Designing a minibinder against a cyanobacterial SnoaL-like protein

How can a small helical protein grip a surface built mostly of β-strands? This site, on a SnoaL-like domain-containing protein from Cyanobacteriota, mixes aromatic and aliphatic side chains with charged and polar ones. A binder must cover the greasy parts without stranding polar groups away from water. All structures and binding outcomes here are computational estimates, and none has been measured.

Target sequence: MSKIDLVKKAFELVEANNVDDYIKGFTEDAIYKISNLDPVIGPAAIKEFAAPIMDNFTSVTHDIKNMWEQGDIVFAEMIVVYNRKDGKSFDIPALDIIEFEGDKVKKLQSFIDVSPIFA

Starting binder, 65 residues: MYKITDEQLETLKKYLTPEELEEFLKKVEEYNASGGRNSKILTKLFFGVMKSMSIVNKREEAAKQ

Folding the sequences together gives this model.
């Protein structure tokens, strides 16, 4: 399974709100750095970070525009579509740079301006 | 307002030339000057990073030949 395929699977898991399977794809010391927030470290912390965020939305969909794999690094350019529980929808540009150690994510860094979705 | 953190900046330096990084930061400033309203600036910016990575990969594949 290519690293691109692993990233696509990870997006599907988080979109399905399957955080328990999502975090299995990370190393024990994985760095999870979203937007301007402080990074969180390791699967348990990633779950505590991600699960409450997903509760704000009826859906979150990664509309992947381009992906690039170079060695242990995957780049993903996308539009993330957030449908908030109050009925508002947001199309947010994002770039993920994802570093692998073997078949597990060692560092995920998302370049995204999330301020509109929480306004 | 969107900010590139020091950690994000360090990551970009691994993959972008100094000229590409300067352009990246100028585009972020342009996005912020629009009040964060012109999301197409960020879309073009992220596409530019993907284009740069495509060029780097072609060089590395050629070097493996």
């Amino acid at each position: 399974m290519s690293k691109i395929d692993l990233v696509k699977k990870a997006f599907e898991l988080v979109e399905a709100n399957n955080v328990d399977d999502y975090i299995k794809g990370f190393t024990e010391d994985a760095i999870y750095k979203i937007s301007n927030l402080d990074p969180v470290i390791g699967p348990a912390a990633i779950k505590e970070f991600a699960a409450p965020i997903m509760d704000n939305f009826t859906s979150v969909t990664h509309d992947i525009k381009n992906m690039w794999e170079q060695g242990d690094i995957v780049f993903a350019e996308m539009i993330v579509v957030y449908n908030r529980k109050d009925g508002k929808s947001f199309d947010i540009p994002a770039l993920d740079i994802i570093e692998f150690e073997g078949d597990k994510v060692k560092k995920l860094q998302s370049f995204i301006d999330v301020s509109p979705i929480f306004a | 307002m969107y900010k590139i953190t020091d950690e994000q900046l360090e990551t970009l330096k691994k993959y972008l030339t100094p000229e590409e990084l300067e352009e990246f930061l100028k585009k972020v400033e342009e996005y912020n000057a629009s009040g964060g309203r012109n999301s197409k600036i960020l879309t073009k910016l992220f596409f530019g990073v993907m284009k740069s990575m495509s060029i780097v990969n072609k060089r590395e594949e050629a070097a493996k030949q």

The binder presents mainly its first and third helices to the target. Each trial is compared with the parent sequence, the best design up to that point.

1. What happens with L42T, which puts a smaller, polar residue in the third helix? Result: The substitution is predicted to be severely damaging. The binder's Leu42 rests against the target's Pro93, whereas the threonine variant cannot be placed reliably on the target. A proline ring offers a nonpolar surface, which threonine may be too short and polar to cover. Leu42 stays.

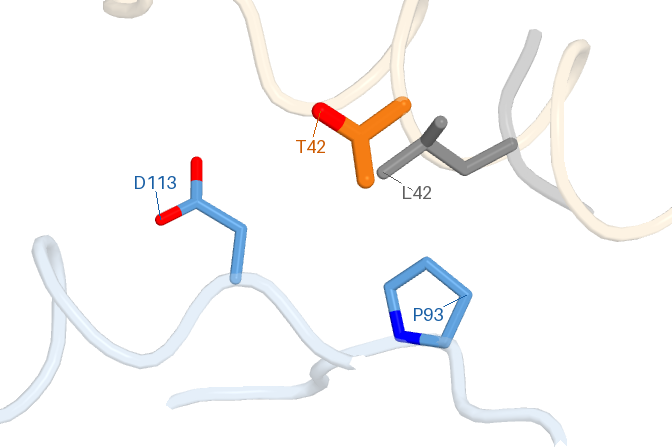
L42T beside the target's Pro93 and Asp113, with the old side chain gray, the new one orange and target residues blue, as in all close-ups. Only one of the repeated predictions is pictured each time, with dashes for its possible hydrogen bonds; a bond that most other predictions lack is treated as absent in the text.

2. Does one extra carbon matter in V49I, farther along that helix? Result: It is predicted to be neutral. Valine and isoleucine both meet the target's Leu95, so the added bulk seems to fit without finding a new partner. The parent sequence is unchanged.

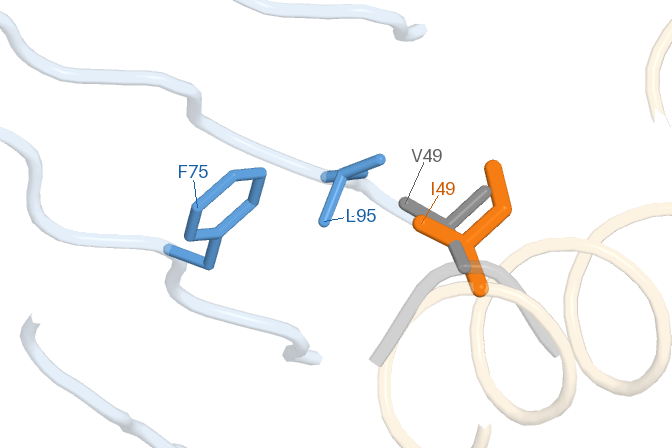
V49I with the target's Phe75 and Leu95.

3. How does the third helix respond to S39M/I55K/N57V? Result: Together these are expected to enhance affinity. Met39, like the serine before it, contacts the target's Pro93, but offers a longer nonpolar chain. Val57 settles against the target's Trp68 and Gln70, which asparagine only grazes. Position 55 has no lasting target contact with either residue. Better nonpolar coverage is plausible, although no substitution can be credited alone. All three enter the parent sequence.

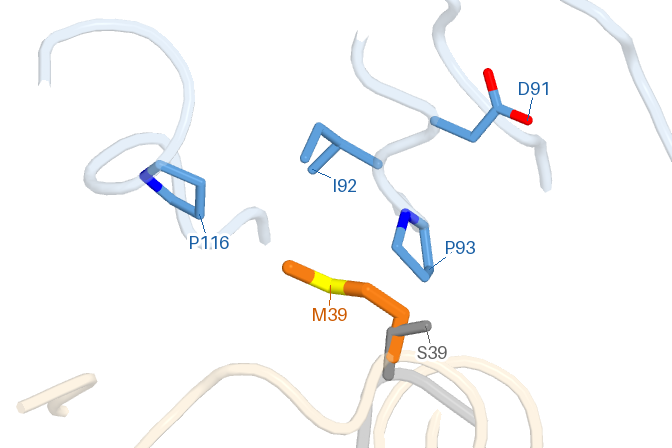
S39M with the target's Asp91, Ile92, Pro93 and Pro116.

4. What does a positive charge do in the first helix, with Q8R? Result: A large loss of affinity is predicted. The binder's Gln8 lies against the target's Lys33 and Phe111 and hydrogen-bonds to the backbone of its Ser35. With arginine, no dependable binding arrangement emerges. A longer cation may fit poorly here, especially beside a lysine. Gln8 is retained.

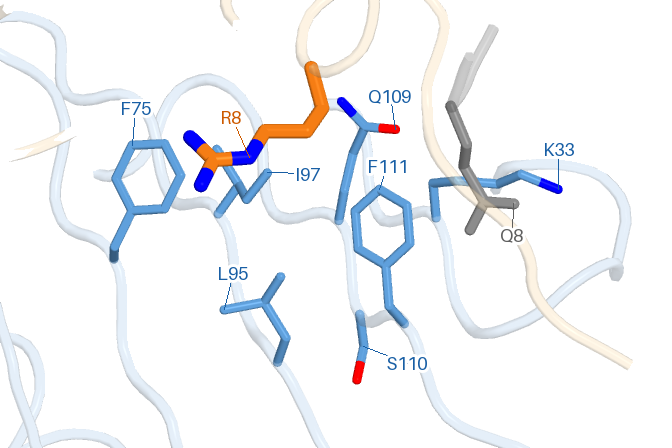
Q8R laid onto the earlier design's pose, with target residues including Lys33, Gln109 and Phe111.

5. What follows when F47I exchanges a ring for a branched chain in the third helix? Result: The change is predicted to be tolerated, with no clear gain. The binder's Phe47 leans on the target's Glu77, while isoleucine scarcely reaches it. Contact between this ring and the acidic residue apparently contributes little. The parent sequence keeps Phe47.

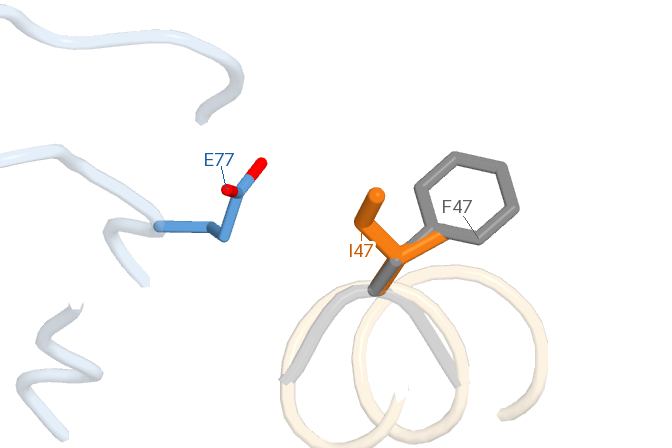
F47I with the target's Glu77.

6. How does S54I fare, trading a hydroxyl for a hydrocarbon in the same helix? Result: It is predicted to be strongly beneficial. Serine touches the target's Trp68, and isoleucine reaches both Trp68 and Phe75. A branched nonpolar side chain probably fits these aromatic surfaces better. Contacts also shift at the far end, where the binder's Thr5 gains a hydrogen bond to the target's Lys33. Ile54 is carried forward.

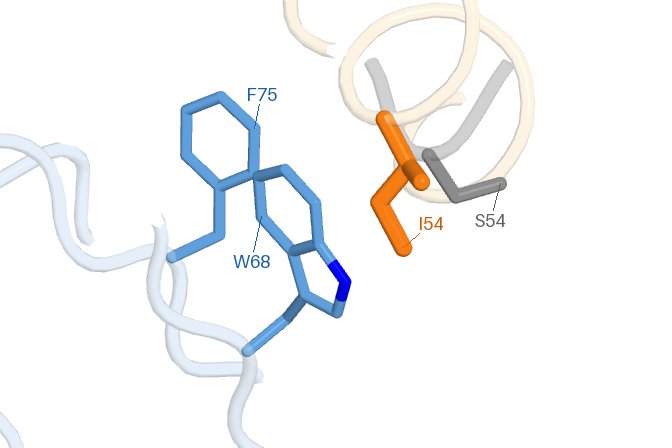
S54I with the target's Trp68 and Phe75, the old binder laid onto the new pose.

7. And if I54A leaves just a methyl group there? Result: This is expected to reduce affinity. Alanine keeps contact with the target's Trp68 but loses Phe75, and the hydrogen bond from the binder's Thr5 disappears. Nonpolar character seems insufficient without some bulk. Ile54 remains.

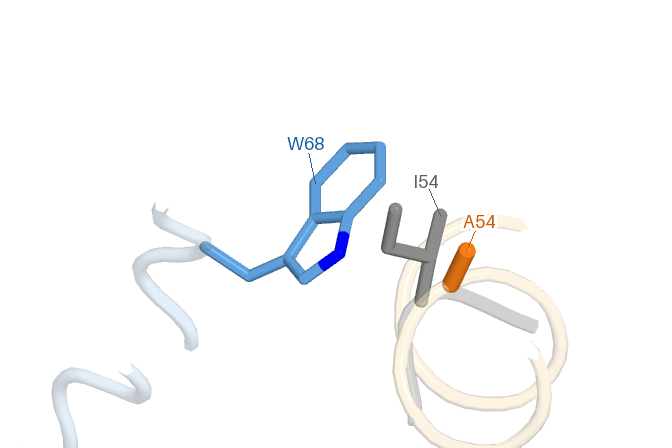
I54A with the target's Trp68, the old binder laid onto the new pose.

8. What is the effect of an acid at position 42, in L42E? Result: The prediction is strongly deleterious. As with threonine, the model finds no trustworthy placement for the binder. A carboxylate is costly to remove from water, and the target's Pro93 cannot compensate it. Both outcomes suggest a need for nonpolar surface here, and Leu42 stays.

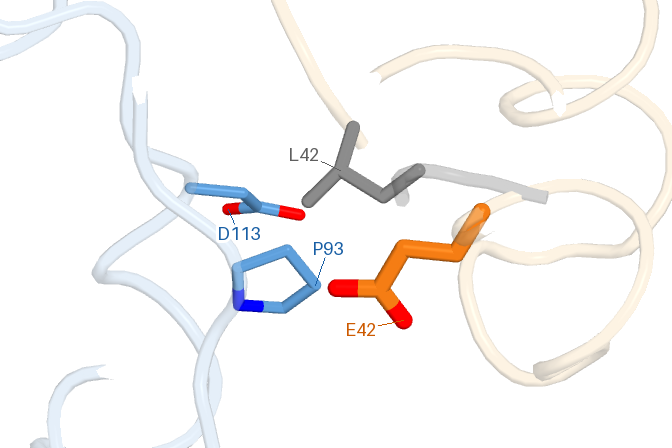
L42E with the target's Pro93 and Asp113.

9. What does Y31V do in the second helix? Result: Affinity is expected to fall sharply. The binder's Tyr31 lies against the target's Asp113 and hydrogen-bonds to it, while valine makes no sustained target contact. The binder's Tyr15 also loses the target's Phe75. Because ring and hydroxyl go together, this trial cannot separate their contributions. Tyr31 is kept.

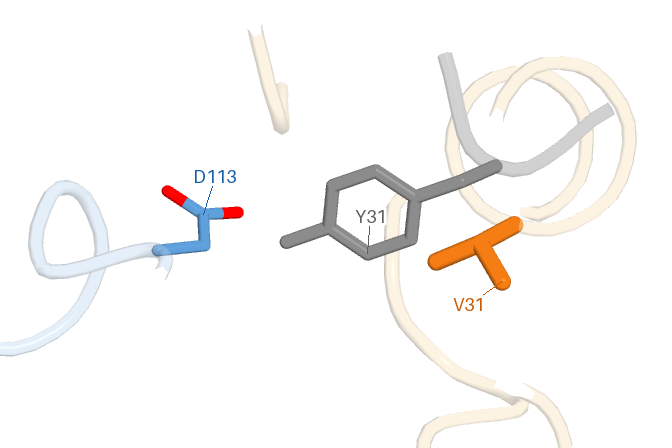
Y31V with the target's Asp113.

10. How do three nonpolar exchanges in the third helix, L42I/F46W/F47L, work together? Result: The combination is predicted to be highly damaging. Ile42 still meets the target's Pro93, and Leu47 its Glu77. Trp46 spreads over the target's Pro93, Ala94, Leu95 and Phe111, adding backbone hydrogen bonds to Pro93 and Phe111. Elsewhere, the binder's Thr11, Tyr15 and Met39 each lose a contact. The larger ring might unsettle the fit, but no single cause is isolated. None is adopted.

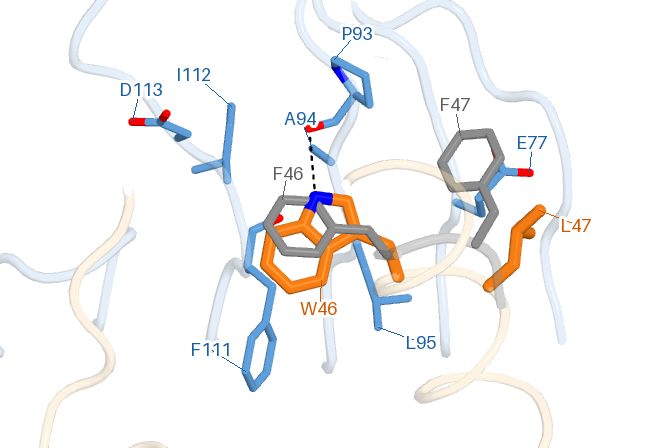
F46W/F47L with target residues including Glu77, Pro93, Leu95 and Phe111.

11. What about an aromatic residue at position 54, with I54Y? Result: It is expected to reduce affinity greatly. Tyrosine touches the target's Trp68 but no longer Phe75, and the binder's nearby Met53, Val57 and Lys58 each lose a contact. With alanine apparently too small and tyrosine perhaps too bulky, the position seems to suit an intermediate size. Ile54 is retained.

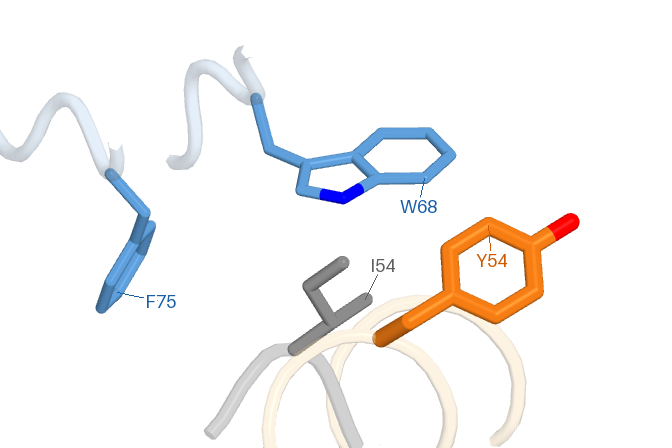
I54Y with the target's Trp68 and Phe75.

12. How does a basic residue fare at position 47, in F47R? Result: It is predicted to be advantageous. Phenylalanine here contacts the target's Lys65, Glu77 and Met78. Arginine keeps only Glu77, but forms a salt bridge with it. Charge pairing probably supplies what neither phenylalanine nor isoleucine can. Arg47 joins the parent sequence.

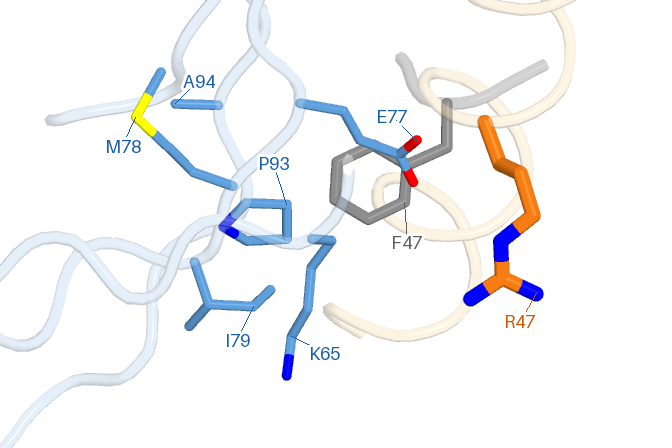
F47R with target residues including Lys65, Glu77 and Met78.

13. What if Y31F removes only the hydroxyl? Result: A neutral effect is predicted. Phenylalanine loses the hydrogen bond to the target's Asp113 and only brushes that residue. Set beside the valine variant, this suggests that the ring matters more than the hydrogen bond, perhaps by supporting the binder's own fold. The parent sequence keeps Tyr31.

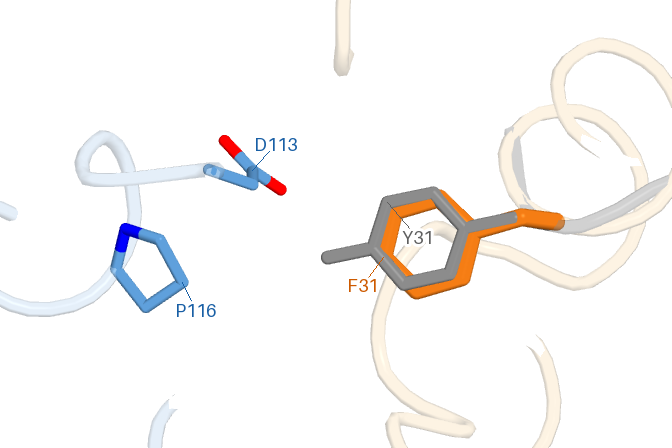
Y31F with the target's Asp113 and Pro116.

14. Does branching matter in the first helix, with L12I? Result: The substitution is predicted to be tolerated, leaving affinity about the same. Both isomers contact the target's Phe111. The binder's Tyr2 and Gln8 lose hydrogen bonds to the target backbone while its Lys3 and Ile4 gain contacts, changes that may offset each other. Leu12 stays.

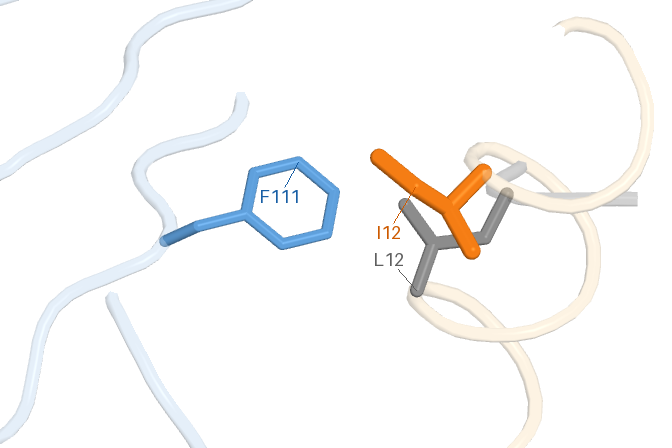
L12I with the target's Phe111.

15. What does I54S do, restoring serine now that Arg47 is present? Result: It is predicted to be very deleterious. In this background both residues touch the target's Trp68, so their direct partner does not explain the difference. With serine, however, the binder's Met53 loses the target's Leu95 and its Val57 loses Phe75. Isoleucine may help seat this whole stretch of helix, and it remains.

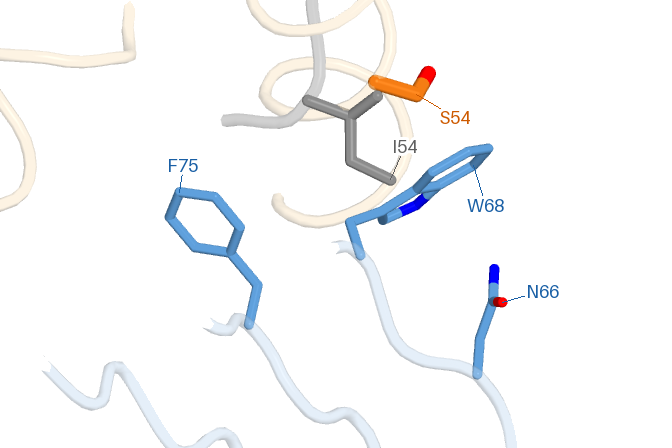
I54S with the target's Asn66, Trp68 and Phe75.

16. How does the third helix take F46E/M50L/V57L? Result: A steep drop in affinity is expected. Glu46 hydrogen-bonds to the backbone of the target's Ala94 but loses Phe111, and brings a charge against Pro93 and Leu95. Leu50 keeps the target's Asn66 and Phe75, giving up methionine's reach to Met67, Glu77 and Leu95. Leu57 exchanges the target's Phe75 for Trp68 and adds a backbone hydrogen bond to Gln70. Lost nonpolar coverage is a likely cause, though the substitutions cannot be judged separately. None is kept.

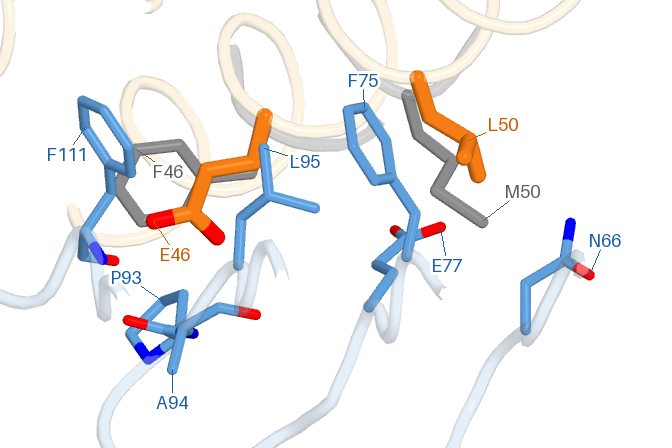
F46E/M50L with target residues including Asn66, Phe75, Leu95 and Phe111.

The best design is the parent sequence from trial 12, carrying S39M/F47R/S54I/I55K/N57V. It is predicted to bind far better than the starting design, with a confidently modelled interface.

Final sequence: MYKITDEQLETLKKYLTPEELEEFLKKVEEYNASGGRNMKILTKLFRGVMKSMIKVVKREEAAKQ

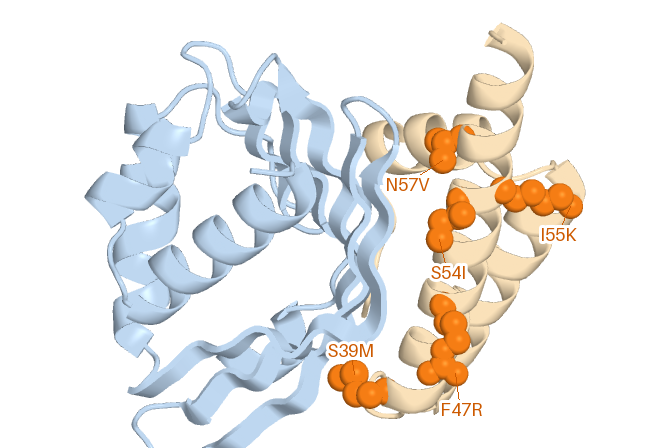
The final complex, with the target pale blue, the binder pale orange and side chains that differ from the start as orange spheres.

What, then, does this target want? The predictions favor a largely nonpolar face on the binder's third helix, with Leu42 against the target's Pro93 and a medium-sized, branched Ile54 against its Trp68. Between them, the binder's Phe46 and Met50 cover the strands around the target's Leu95, while Met39 and Val57 extend the face, although these four were changed only in combinations. Arginine is favored at binder position 47, opposite the target's Glu77. Elsewhere on the binder, the predictions favor glutamine at 8 and an aromatic ring at 31, and accept either aliphatic residue tried at 12 and at 49.

They argue against polar or acidic residues at binder position 42, arginine at 8, valine at 31, and small or bulky aromatic residues at 54. Here, well-fitted nonpolar surface and a matched charge appear to count for more than added hydrogen bonds.